# Mutating a minibinder against a DUF2262 protein

The target is a DUF2262 domain-containing protein from Eubacteriales.

Target sequence: MIKFDEELELYTTEIDGVIFTWEEEPPKDAEEQAAEAAANYRERLPEIIAFMLPSLRQMYGEVTAEEAARKIGRPSIDLDAGQVSYCEQRFDDMHIFSFEFSGDDFQELDYLSIDG

Starting binder: MSFVQLLRKKAEEALAEGEEVDIKEFFREVAREYARMNGLDPDDEIQQEFYKGLAKKLVVAGILSRKLQ

Predicted complex (target, then binder):
Amino acid sequence: MIKFDEELELYTTEIDGVIFTWEEEPPKDAEEQAAEAAANYRERLPEIIAFMLPSLRQMYGEVTAEEAARKIGRPSIDLDAGQVSYCEQRFDDMHIFSFEFSGDDFQELDYLSIDG
Amino acid sequence: MSFVQLLRKKAEEALAEGEEVDIKEFFREVAREYARMNGLDPDDEIQQEFYKGLAKKLVVAGILSRKLQ
Repeated sequence: MIKFDEELELYTTEIDGVIFTWEEEPPKDAEEQAAEAAANYRERLPEIIAFMLPSLRQMYGEVTAEEAARKIGRPSIDLDAGQVSYCEQRFDDMHIFSFEFSGDDFQELDYLSIDG
Repeated sequence: MSFVQLLRKKAEEALAEGEEVDIKEFFREVAREYARMNGLDPDDEIQQEFYKGLAKKLVVAGILSRKLQ
């Protein structure tokens, strides 16, 4: 169930370990869209990890796909912006990881950033 | 010190002091302090919106407590 957080001015929900946020009122079928995105995220996770690994290795040294999968934590997904963020990553206490995607099953991934 | 580290530190200090804060004002003041520490313009609206966005994400994820986490 999508809840509006008045203090943050943000709509949020969590489905299957995936956080979703909307800055504006979500569409009527937003929960169905989020459920589908959560399932697609899970299915595509190995490819998402492979996409992230070069940057994680540049920043943190030797990193395996298994370590990355274990340490990036729950994703937070903004479907309107096409962005995934990892605020719960356990590589350090300094950064949030994010990337952009297009398509409805994370087919195109781009612009990985590590922001502090 | 990154913005994320500074924000966490300030949130812990406010909690330890029992301080009640407006969360939007809190995010703004931390972002302003971060800008000053790094020789940036504390009133830059683009930078302010960027760091406010990061702070919101940290709260939603449960990393940053409004009260305690």

Every structure and effect described here is a model's prediction, plausible but never checked by measurement.

## 1. L54Y

Problem: Going by predicted binding, would I regret ordering L54Y?

Solution: Probably; predicted binding gets much worse. Leu54, in the binder's third helix, rests against target Ile96. Tyrosine keeps that contact and reaches target Asp115, while binder Lys56 gains a salt bridge to target Glu23. However, binder Val4, Gln5 and Lys57 each lose some packing, suggesting that the larger ring unsettles the surrounding fit.

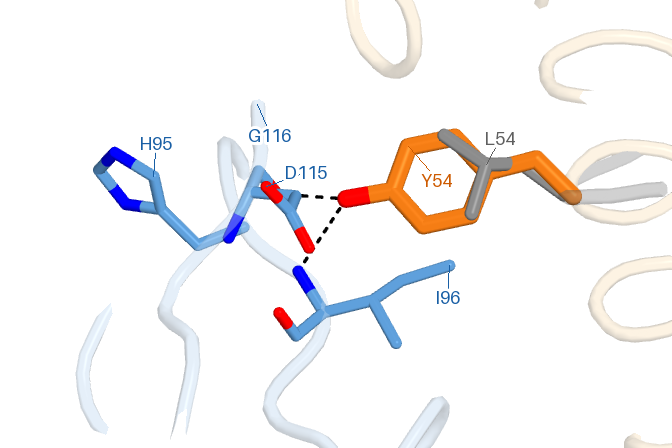
L54Y near target Ile96 and Asp115, with the old side chain gray, the new one orange and target residues blue. These views use one predicted model apiece and draw its polar contacts as dashes; the text follows the consensus of the predictions, so the two can differ.

## 2. K24F

Problem: Is K24F predicted to gain affinity?

Solution: Yes, modelled affinity improves. Lys24, in the second helix, forms a salt bridge with target Glu9. Phenylalanine gives that up but lies against both Glu9 and Leu8, and the bridge from binder Lys56 to target Glu23 appears here too. Covering the hydrophobic leucine may be worth more than the original charge pair. K24F joins the parent, the best design so far.

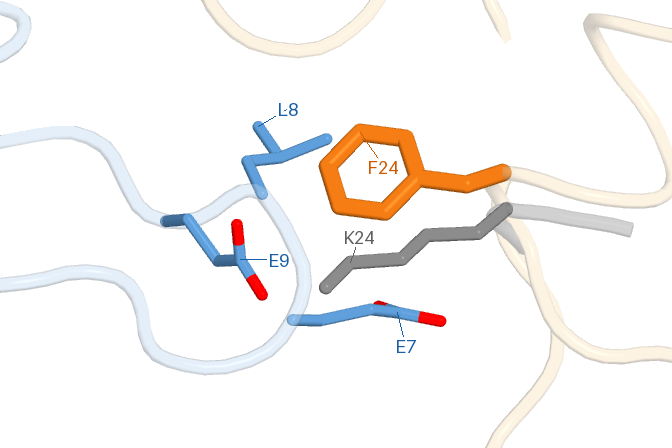
K24F with target Glu7, Leu8 and Glu9.

## 3. A61F

Problem: Which way does predicted binding move with A61F?

Solution: Downward: it deteriorates. Ala61, in the third helix, touches target Glu88 and hydrogen-bonds through its backbone to Arg74. Phenylalanine spreads across target Ile19, Arg74, Ser76, Cys87 and Glu88, but that bond disappears. Binder Arg8 gains a hydrogen bond to target Asp93's backbone, while binder Ile63 leaves target Glu88 and binder Arg66 leaves target Asp5. The bulk seems to displace useful interactions.

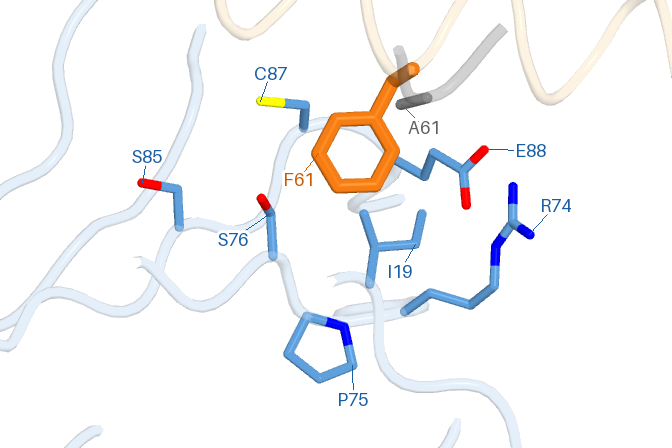
A61F among target Ile19, Arg74, Ser76, Cys87 and Glu88.

## 4. S2A

Problem: Is S2A expected to be a stronger binder?

Solution: No, it is predicted to be much weaker. Ser2, in the binder's N-terminal loop, hydrogen-bonds to the backbone of target Met94. Alanine still touches Met94 and Gly116 but lacks the hydroxyl, so the missing bond is the likely cause.

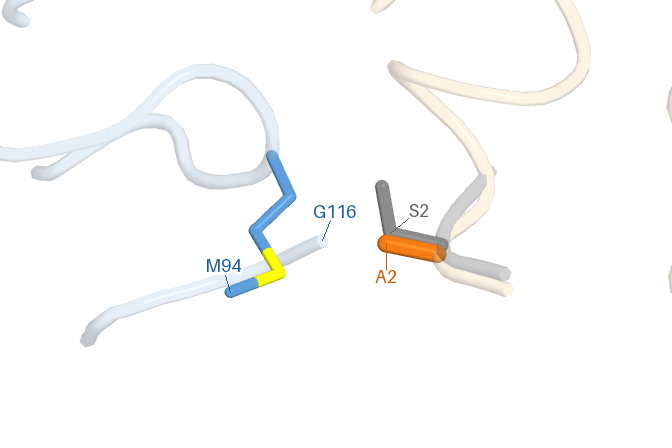
S2A beside target Met94 and Gly116.

## 5. F50D

Problem: Would the binding prediction make me regret ordering F50D?

Solution: Probably; modelled binding falls sharply. Phe50, in the third helix, leans on target Asp115, whereas aspartate finds no lasting contact. The swap removes a broad packing surface and probably adds repulsion between like charges.

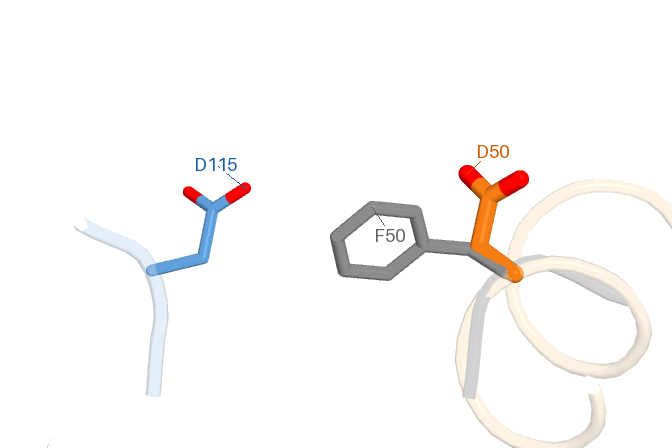
F50D beside target Asp115.

## 6. K57A

Problem: Is K57A a gain-of-affinity mutation in the model?

Solution: No, it greatly reduces predicted affinity. From the third helix, Lys57 hydrogen-bonds to Gln83 and Ser85 on the target's strands and packs against Ser85 and Cys87. Alanine has neither the reach nor the polar tip for this. The model cannot place the candidate reliably, which suggests that an anchor is gone.

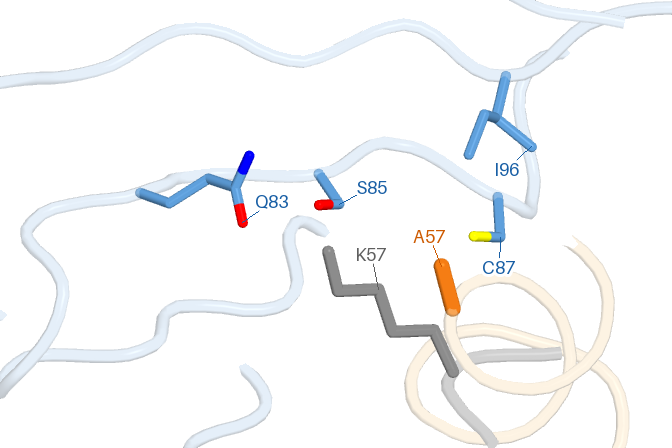
K57A with target Gln83, Ser85, Cys87 and Ile96.

## 7. K56E

Problem: In which direction does K56E shift computed binding?

Solution: Downward, and by a lot. Lys56, also in the third helix, hydrogen-bonds to the backbone of target Leu8, touches Leu8 and Leu10, and pairs with Glu23. No trustworthy binding arrangement emerges with glutamate, which cannot donate that bond and would presumably repel Glu23.

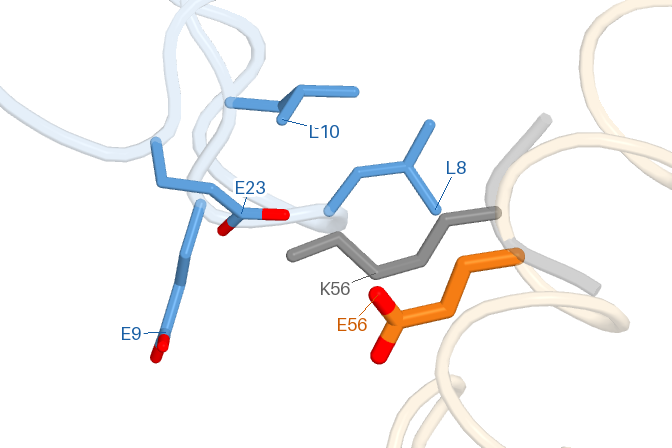
K56E laid onto the parent's pose, with target Leu8, Glu9, Leu10 and Glu23.

## 8. R8K

Problem: Does the model make R8K a stronger binder?

Solution: Yes, it is predicted to be stronger. Binder Arg8, in the first helix, only grazes target Asp93, and lysine does the same. Both are positively charged, and the contacts do not explain the gain. The parent now carries K24F+R8K.

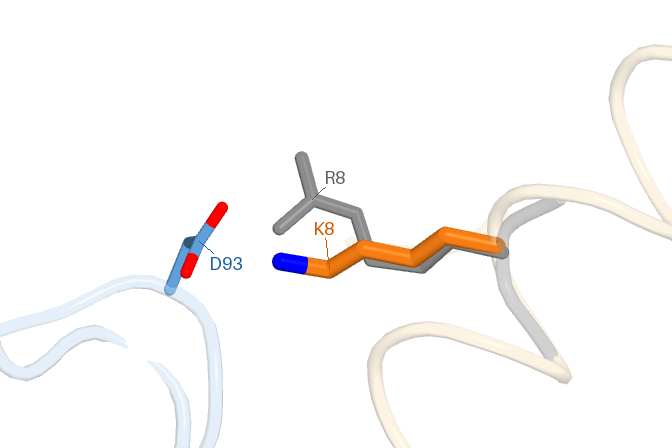
R8K near target Asp93.

## 9. Q69Y

Problem: On predicted binding, is Q69Y an order I'd regret?

Solution: No, it improves modelled binding. Gln69, the binder's last residue, touches only target Glu7. Tyrosine lies across Asp5, Glu7 and Leu8 and hydrogen-bonds to Asp5, while binder Ile23 gains contact with target Leu8. A ring with a polar tip appears well suited to this partly acidic, partly hydrophobic patch. The parent becomes K24F+R8K+Q69Y.

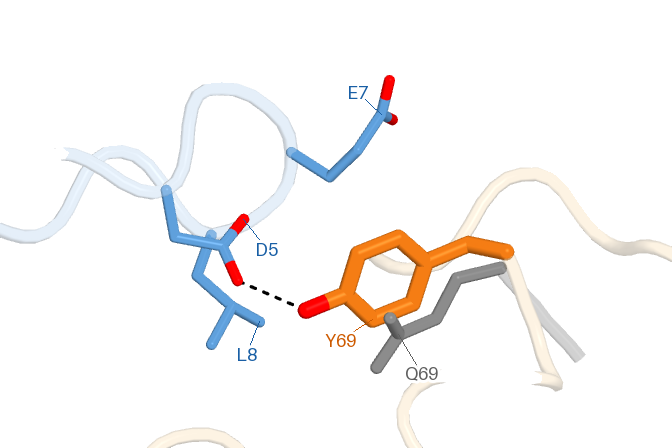
Q69Y with target Asp5, Glu7 and Leu8.

## 10. K57T

Problem: Does K57T raise predicted affinity?

Solution: No, computed affinity drops steeply. Lysine's hydrogen bonds to target Gln83 and Ser85 vanish, and threonine merely brushes Cys87 and Ile96. Although polar, it is probably too short to reach those partners.

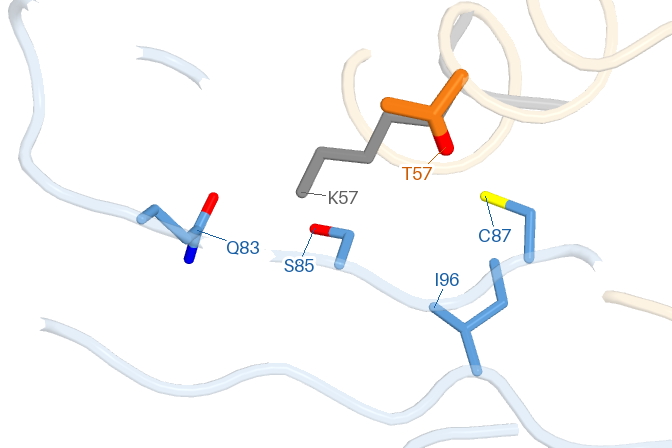
K57T with target Gln83, Ser85, Cys87 and Ile96.

## 11. K57Y

Problem: For K57Y, what is the direction of any predicted change in binding?

Solution: Steeply downward. With tyrosine replacing the lysine that bonds to target Gln83 and Ser85, the model settles on no dependable pose. Length and a hydroxyl seem insufficient here, perhaps because a rigid ring cannot follow the path of a flexible chain.

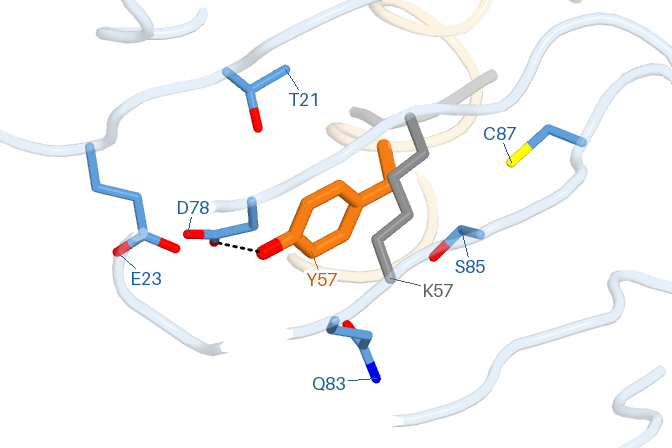
K57Y near target Thr21, Gln83, Ser85 and Cys87.

## 12. K56N

Problem: Is K56N predicted to bind more strongly?

Solution: No, it comes out far weaker. Asparagine keeps lysine's contact with target Leu10 but loses those with Leu8 and Glu23. Binder Ile23 also leaves target Glu7, and binder Tyr69 leaves target Asp5. Since a neutral replacement suffers as well as an acidic one, lysine's reach and positive charge probably both matter.

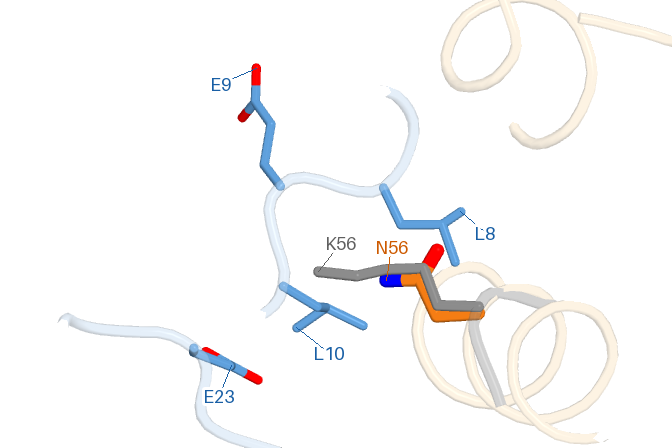
K56N with target Leu8, Glu9, Leu10 and Glu23.

## 13. K8E

Problem: Judging by modelled binding, would I regret ordering K8E?

Solution: Probably; predicted binding is far worse. Binder Lys8 only skims target Asp93, and glutamate makes no persistent contact. Binder Tyr69 also loses its packing against target Asp5 and Leu8. Repulsion from Asp93 is a plausible reason, since charge can matter even without close contact.

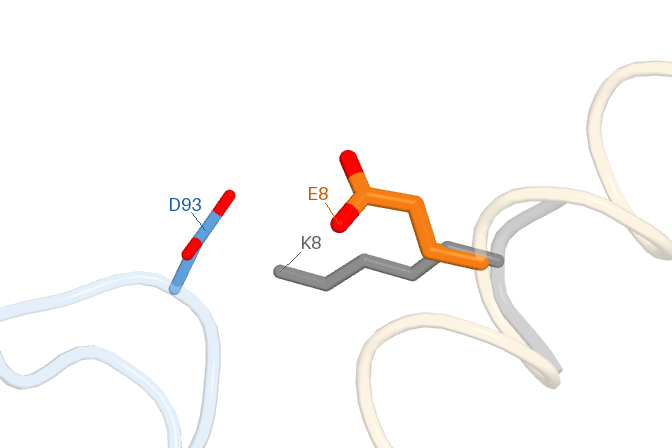
K8E near target Asp93.

## 14. L58V

Problem: Is L58V expected to be a gain-of-affinity mutation?

Solution: No, it cuts predicted affinity substantially. Leu58, in the third helix, sits against target Ile96, and so does valine. Yet binder Ile63 loses target Glu88, and binder Arg66 loses its salt bridge to target Asp5. Valine is shorter and less comfortable in helices, so it may shift the loop that follows.

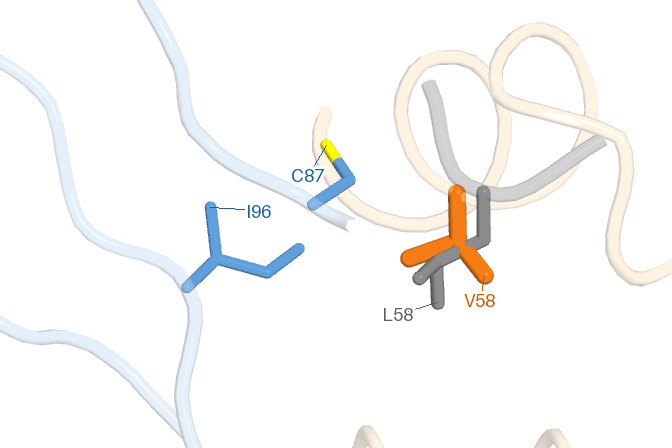
L58V beside target Cys87 and Ile96.

## 15. F27Y

Problem: Which way does F27Y take modelled binding?

Solution: Downward: it deteriorates badly. Phe27, in the second helix, packs against target Leu8, which tyrosine hardly reaches. Binder Ile23, Lys56 and Tyr69 also lose packing against target Leu8, Leu10 and Asp5, respectively. The added hydroxyl likely fits poorly in this snug hydrophobic cluster.

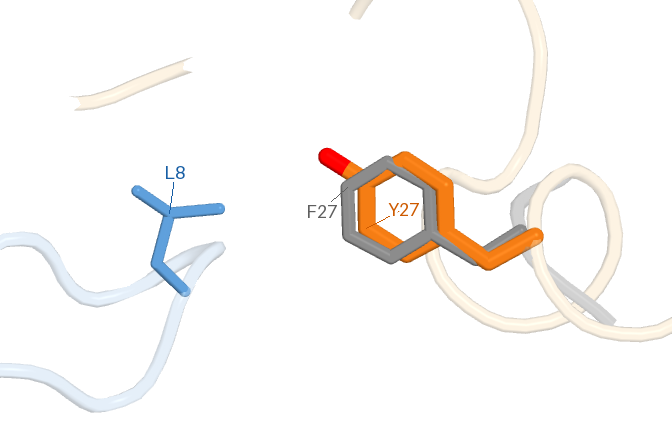
F27Y beside target Leu8.

## 16. K57Q

Problem: Is K57Q a stronger binder in the prediction?

Solution: No, it is predicted to bind about as well. Glutamine trades lysine's hydrogen bonds to target Gln83 and Ser85 for bonds to Thr21 and Ser76, while binder Ile63 loses target Glu88. Alongside the alanine, threonine and tyrosine results, this suggests that the position needs a long, flexible hydrogen bonder, with charge optional. The parent keeps Lys57.

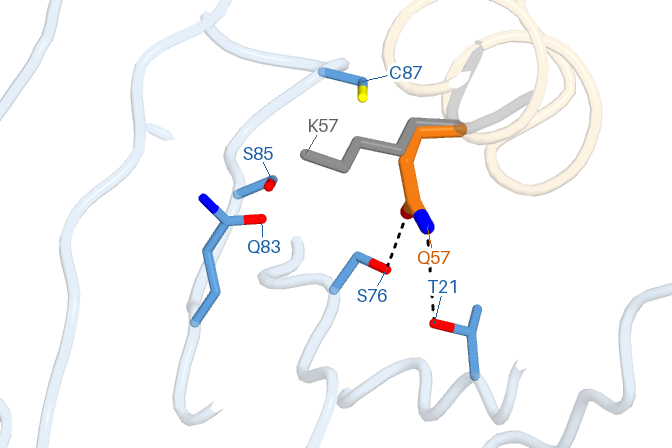
K57Q with target Thr21, Ser76, Gln83 and Ser85.

## 17. R66Y

Problem: Is R66Y something I'd regret ordering, given its predicted binding?

Solution: Probably; computed binding gets much worse. Arg66, in the C-terminal loop, forms a salt bridge with target Asp5, while tyrosine touches Glu7 instead. Binder Tyr69 also loses its hold on target Asp5 and Leu8, so arginine may help position the whole tail.

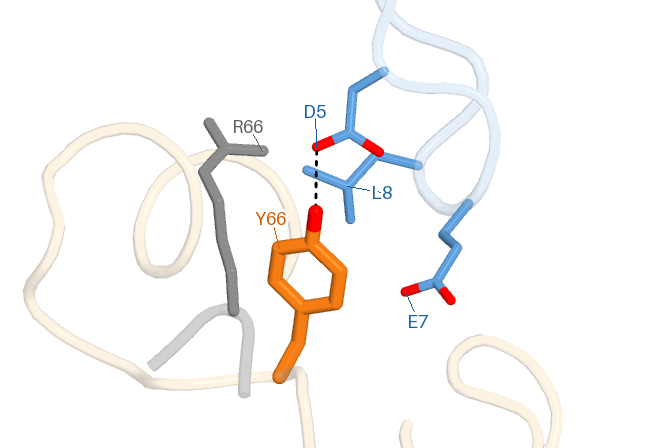
R66Y with target Asp5, Glu7 and Leu8.

## 18. V4M

Problem: Does V4M gain affinity in the model?

Solution: No, predicted affinity falls. Val4, in the first helix, nestles against target Met94 and Gly116. Methionine keeps Met94 but exchanges Gly116 for His95, and binder Ile63 loses target Glu88. The compact valine probably fits this spot more closely.

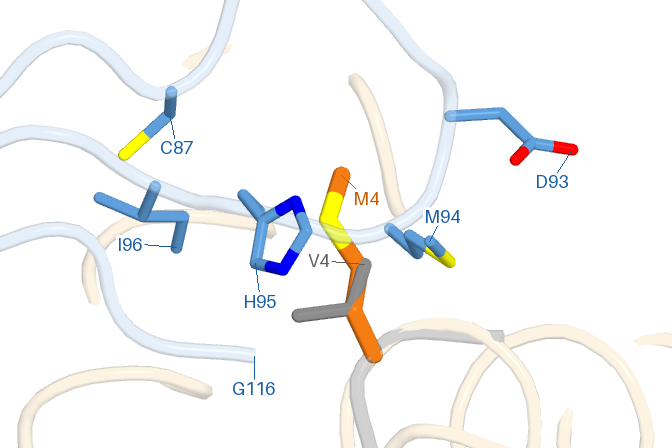
V4M near target Met94, His95 and Gly116.

## What this target wants

The best design is K24F+R8K+Q69Y, with a confidently modelled interface and far better predicted binding than the starting binder.

Final sequence: MSFVQLLKKKAEEALAEGEEVDIFEFFREVAREYARMNGLDPDDEIQQEFYKGLAKKLVVAGILSRKLY

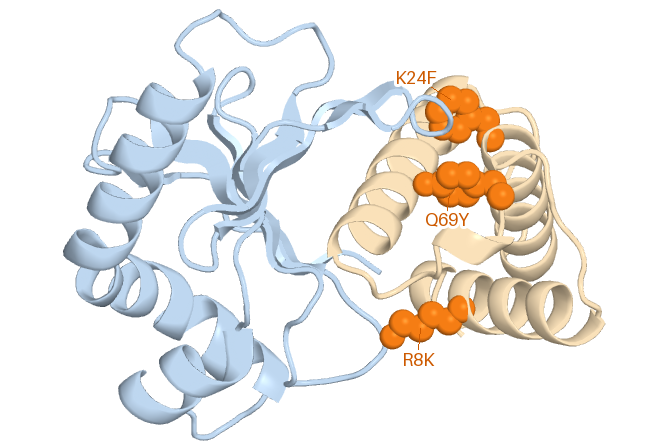
The final complex, with the target pale blue, the binder pale orange and the mutated side chains as orange spheres.

The predictions favor hydrophobic cover for target Leu8, supplied by binder Ile23, Phe24, Phe27, Val59 and Tyr69. They also favor leucines at binder positions 54 and 58 against target Ile96, Phe50 against target Asp115, and a compact Val4 against target Met94.

Among polar contacts, the model prefers binder Ser2 bonding to target Met94's backbone, Lys56 pairing with target Glu23, and Arg66 and Tyr69 both engaging target Asp5. Binder position 57 does best with a long, flexible hydrogen bonder, either lysine or glutamine, and position 8 with lysine.

The predictions argue against acidic residues at binder positions 8, 50 and 56, shorter side chains at 56 and 58, and short or aromatic ones at 57. They also disfavor extra bulk at 4, 27, 54 and 61. Here, touching more of the target tends to help only when the surrounding hydrogen bonds and packing survive.